# Reshaping a minibinder against TerB

Our target is TerB, a tellurite resistance protein from Alphaproteobacteria, or possibly one domain of it. The site is mostly helical, with hydrophobic side chains set among charged ones, many of them acidic.

Here is the target: MSTISPETALVYTMVIVAASDEEMTDSELTRMTGLVGYLPAFKNYNVERLRADTESCIEILSSEEGLDAVFGLIEESVSESHFDLIYAIACEVAASDGALSQEELRLLEMFRHYFAIDRLTAAAIERGIAARQKTLPSDI

And here is our 67-residue starting binder: EDEEEEEEEEDEELLREYQRTLNRRFSEAAREIKENGGDLDPETLAKAFGKIFKSTTADYDRKKRER

In silico complex, binder last:
Amino acid sequence: MSTISPETALVYTMVIVAASDEEMTDSELTRMTGLVGYLPAFKNYNVERLRADTESCIEILSSEEGLDAVFGLIEESVSESHFDLIYAIACEVAASDGALSQEELRLLEMFRHYFAIDRLTAAAIERGIAARQKTLPSDI
Amino acid sequence: EDEEEEEEEEDEELLREYQRTLNRRFSEAAREIKENGGDLDPETLAKAFGKIFKSTTADYDRKKRER
Repeated sequence: MSTISPETALVYTMVIVAASDEEMTDSELTRMTGLVGYLPAFKNYNVERLRADTESCIEILSSEEGLDAVFGLIEESVSESHFDLIYAIACEVAASDGALSQEELRLLEMFRHYFAIDRLTAAAIERGIAARQKTLPSDI
Repeated sequence: EDEEEEEEEEDEELLREYQRTLNRRFSEAAREIKENGGDLDPETLAKAFGKIFKSTTADYDRKKRER
């Protein structure tokens, strides 16, 4: 029996990656809100729940073996066909500042291992997200 | 071939140790905050977790270099 919704599992994914930044930046918080408002997976998600779901994730993380518990909740709450979505969201949040920190690299490694994301799929997701971060010249 | 397989197994174990260390340090931080009379509010916990991520990642990267 699932204890969280699939949408909440996606939020938990974002929180783990965002928490790896000792000083969580405004760009990461803005990215999370933007992703919730943008991605089709969140079409039925109430964005007003984002703060409460973030706080719930942080509370679980503080418990004994809490990181394992959060990963387990995410895994139980989405089908295997959506594990690539989990990884894509982790990458989106990690890339919000442009440069990946060592902490973010280690977390992405954990996500790849836990969800069995093969190297080709991971590389494709990473390249696609890197392309999306590109900017265009501002003048015409 | 056998060296590549052993290195992958060692990397996997090092990653598991990293995850176990994070788990332990997160719960220890929460307990320490409470013992010092602090509140376990999410903002305070998130700041502590960020510092733990940083120190634990430094330990992991150092151990990986030493292999």

The binder lays two helices against TerB. Each new design mutates the best design so far and is compared with it. Nothing here is measured: the structures are predicted, and every outcome is inferred from them. Residues belong to the binder unless I assign them to the target.

## N23Q+D61N

With N23Q+D61N, predicted affinity increases. On helix 1, the longer Q23 keeps hydrogen bonds to target L67 and D68, loses one to target G66, and now rests against target D68. On helix 2, N61 gives up a salt bridge to target R106. We cannot divide the credit, and both mutations carry forward.

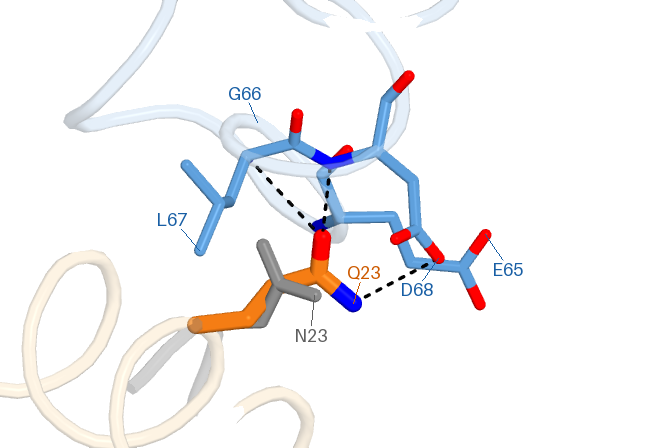
N23Q beside target E65 to D68, with the old side chain gray, the new one orange and target residues blue. These views use one predicted model apiece and draw its polar contacts as dashes; the description keeps to bonds found in a majority of the models.

## L45I+F49L+F53M+Y60F

The calculation strongly disfavors L45I+F49L+F53M+Y60F. All four sit on helix 2, where F49 had covered target L61 and S62, and F53 target A19, S20 and L107. The binder can no longer be placed reliably, suggesting that hydrophobicity alone is insufficient.

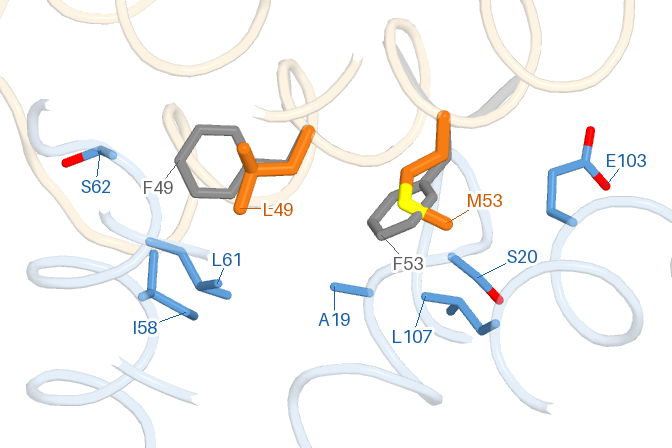
F53M and F49L near target A19, S20, L61, S62 and L107.

## F53T+T57H

F53T+T57H scores far below the best design so far. Small, polar T53 loses target A19 and L107, although H57 adds target R106. L22 and F49 also lose hydrophobic contacts, so the damage seems to spread.

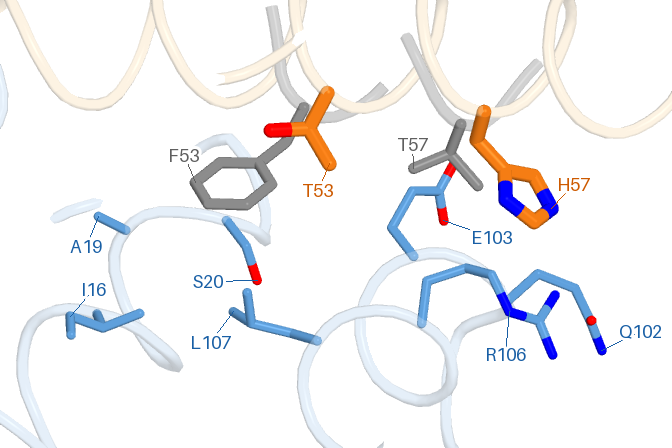
F53T and T57H with target A19, S20, E103, R106 and L107.

## L15F+Y60R

Predicted affinity decreases sharply with L15F+Y60R. F15 keeps leucine's neighbors, target E109, M110 and H113. R60, however, puts a positive charge where a ring lay against target R106, making repulsion a plausible cause.

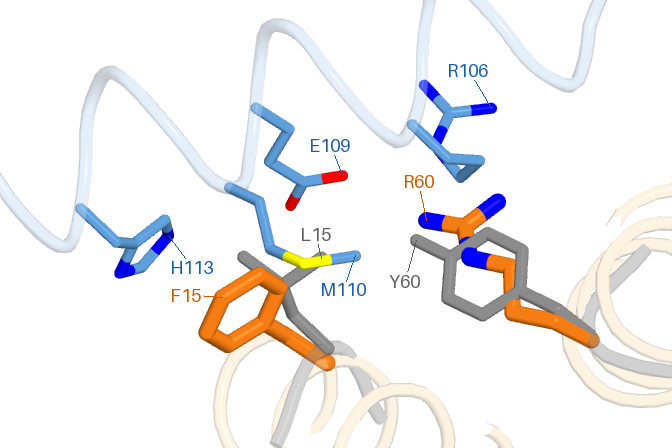
L15F and Y60R facing target R106, E109, M110 and H113.

## E12D+A30M+F49Y+K54R

E12D+A30M+F49Y+K54R is expected to hurt considerably. D12 and M30 keep their partners, and Y49 gains hydrogen bonds to the backbone of target L61 and S62. But R54 loses the salt bridge to target E22, and Q23 lets go of target D68's side chain. Those losses may outweigh the gain.

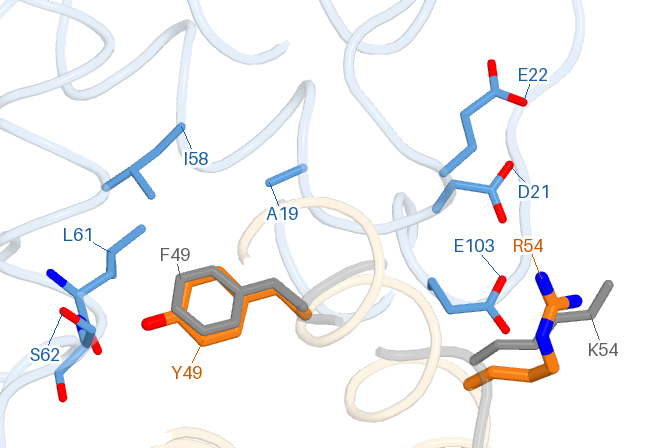
F49Y and K54R with target E22, L61, S62 and E103.

## Q23D+S27N+F53I+T57L

Q23D+S27N+F53I+T57L is predicted to diminish binding greatly, and yields no trustworthy arrangement. D23 brings an acid to where an amide bonded with acidic target D68, while I53 removes the ring beside target L107. Either could contribute, as could the other two mutations.

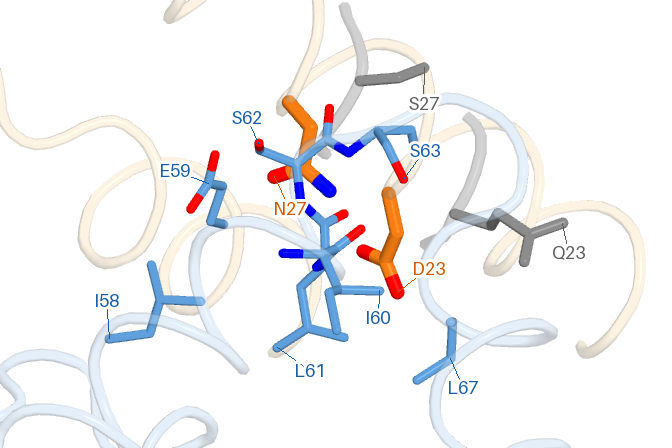
Q23D and S27N overlaid on the earlier design's pose, near target I58 to S63 and L67.

## L15I+K51I+F53E+K54R

L15I+K51I+F53E+K54R is disfavored by the calculation. I15 keeps its contacts, I51 only grazes target E22, and this time R54 retains the salt bridge there. E53 loses target A19 and sets a charge against hydrophobic target L107, probably a poor match. F49 also shifts off target L61 and S62.

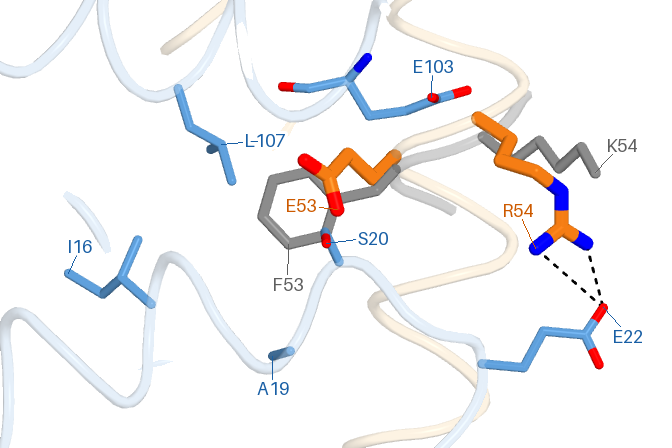
F53E and K54R among target A19, S20, E22, E103 and L107.

## L15M+Q19E+F26L+P42I

With L15M+Q19E+F26L+P42I, predicted affinity decreases steeply. M15 loses target H113, and E19 loses the hydrogen bond to target D68, which its charge may repel. Position 26 stays marginal, and I42's added contact with target I58 apparently cannot compensate.

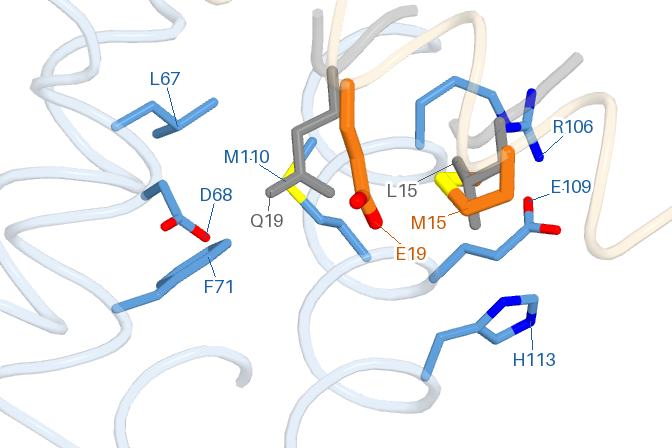
L15M and Q19E near target D68, E109, M110 and H113.

## A30K+P42G+F49H+Y60F

A30K+P42G+F49H+Y60F scores about level with the best design so far and is not kept. H49 lies against target I58 and L61 and hydrogen-bonds to target S62, while G42 leaves target E55. K30 still meets target S62, and F60 target R106. These changes may be mild, or may cancel.

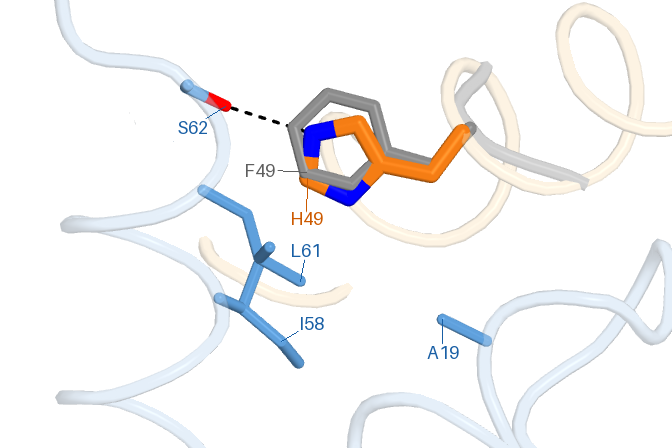
F49H beside target A19, I58, L61 and S62.

## A30Y+L45F

A30Y+L45F is expected to hurt. Y30 still touches target S62, but F45 loses that residue and keeps only target I58. Q23 also drops a hydrogen bond to target D68, so perhaps the added bulk nudges the helices.

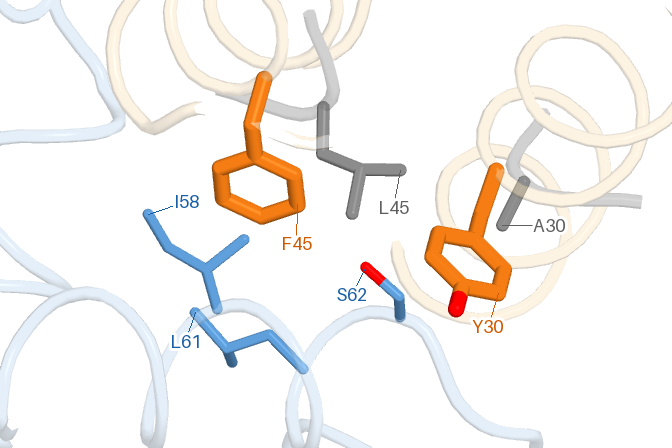
L45F and A30Y against target I58, L61 and S62.

## Y18R+L45Y

Y18R+L45Y is heavily disfavored, leaving the binder's placement uncertain. Y18 had rested on target R106 and M110, where another arginine could be repelled. Tyrosine may also be too large for L45's place beside target I58.

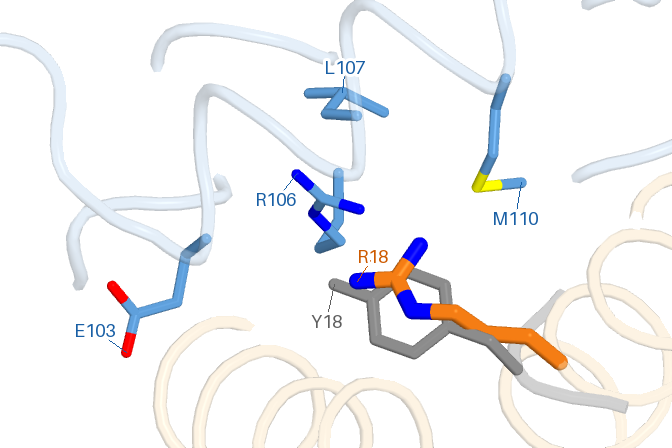
Y18R with target E103, R106, L107 and M110.

## K47E+N61S

Predicted affinity is essentially unchanged by K47E+N61S, and neither mutation is kept. K47 only brushed target E22, and N61 target Q102 and R106. The replacements touch even less, so there was probably little to lose.

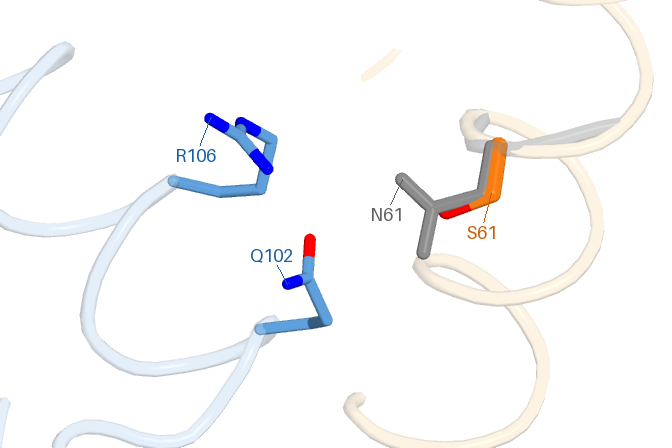
N61S near target Q102 and R106.

## A30L+F53H

A30L+F53H scores far below the best design so far, with no dependable complex to inspect. L30 adds bulk where alanine met target S62. H53 keeps a ring, but a smaller, more polar one that may suit target A19 and L107 poorly.

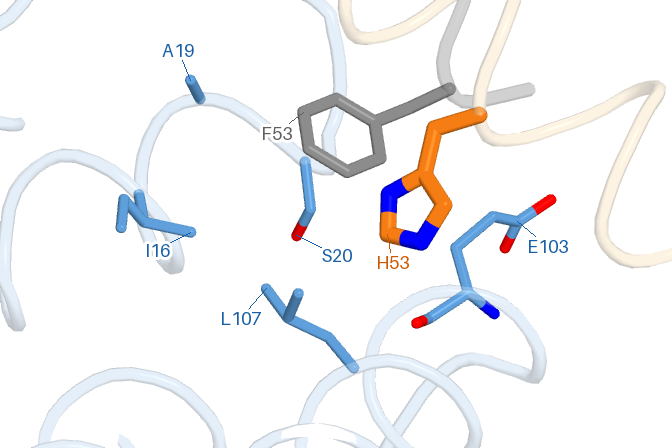
F53H with target I16, A19, S20, E103 and L107.

## A46L+S55I

A46L+S55I is predicted to boost binding. On helix 2, alanine reached only target M24, whereas L46 also reaches target A19 and I58. Position 55 makes no lasting contact before or after, so fuller hydrophobic packing at 46 is the likelier explanation. Both mutations carry forward.

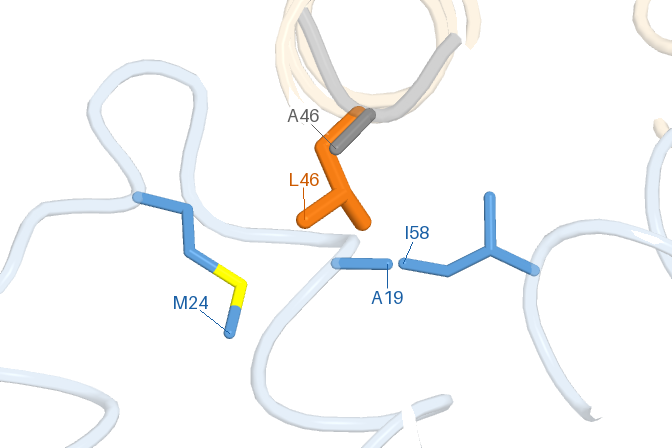
A46L among target A19, M24 and I58.

## L15A+F53Y

Predicted affinity decreases with L15A+F53Y. Y53 keeps most of phenylalanine's contacts and adds a hydrogen bond to the backbone of target I16. But short A15 loses target E109 and M110. That lost packing, or the cost of burying a hydroxyl, may outweigh new polar contacts elsewhere.

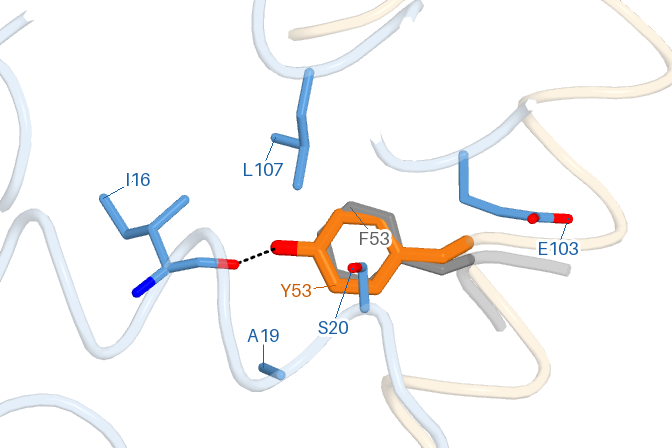
F53Y beside target I16, A19, S20 and L107.

## D2S+Q19R+A30P+F49Y

The calculation favors D2S+Q19R+A30P+F49Y. R19 turns a hydrogen bond with target D68 into a salt bridge and reaches target Y114. Y49 adds packing against target A19 and I58, and hydrogen-bonds to the backbone of target I58 and S62. P30 settles against target S62, while S2 stays off the interface. All four are kept. Notice that F49Y also appeared in a disfavored design, so its company seems to matter.

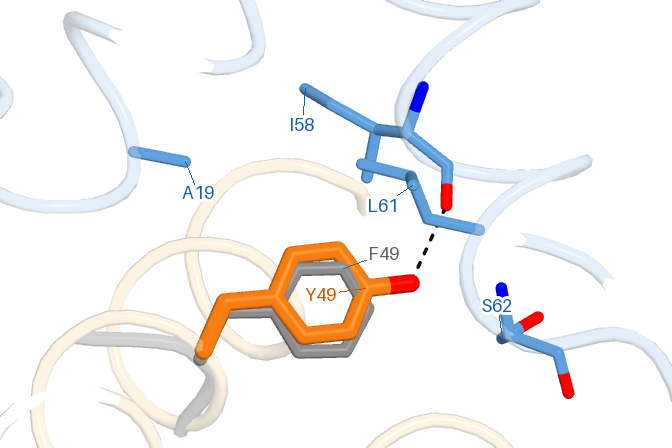
F49Y with target A19, I58, L61 and S62.

## What TerB wants from a binder

The best design overall carries D2S+Q19R+N23Q+A30P+A46L+F49Y+S55I+D61N. It scores far above the start, and its interface is predicted with confidence.

Here is its sequence: ESEEEEEEEEDEELLREYRRTLQRRFSEAPREIKENGGDLDPETLLKAYGKIFKITTADYNRKKRER

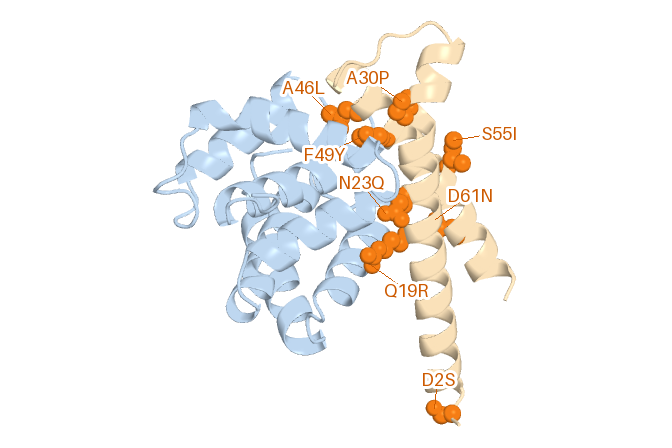
The final complex, with the target pale blue, the binder pale orange and side chains that differ from the start as orange spheres.

So what do the predictions favor? Since mutations always came in groups, these lessons are inferences. On helix 1, they favor leucine at 15 and tyrosine at 18 over target M110, arginine at 19 opposite target D68, and an amide at 23 bonding to the backbone of target L67 and D68.

On helix 2, they favor leucines at 45 and 46 around target I58, a hydrogen-bonding ring at 49 near target S62, and an aromatic at 60 against target R106. Phenylalanine suits 53, beside target A19 and L107: every design replacing it scores lower.

The predictions discourage arginine at 18 or 60 beside target R106, acids at 19 or 23 beside target D68, rings at 45, and trimming 15 to alanine. An added hydrogen bond is not expected to help reliably when established contacts are lost along the way.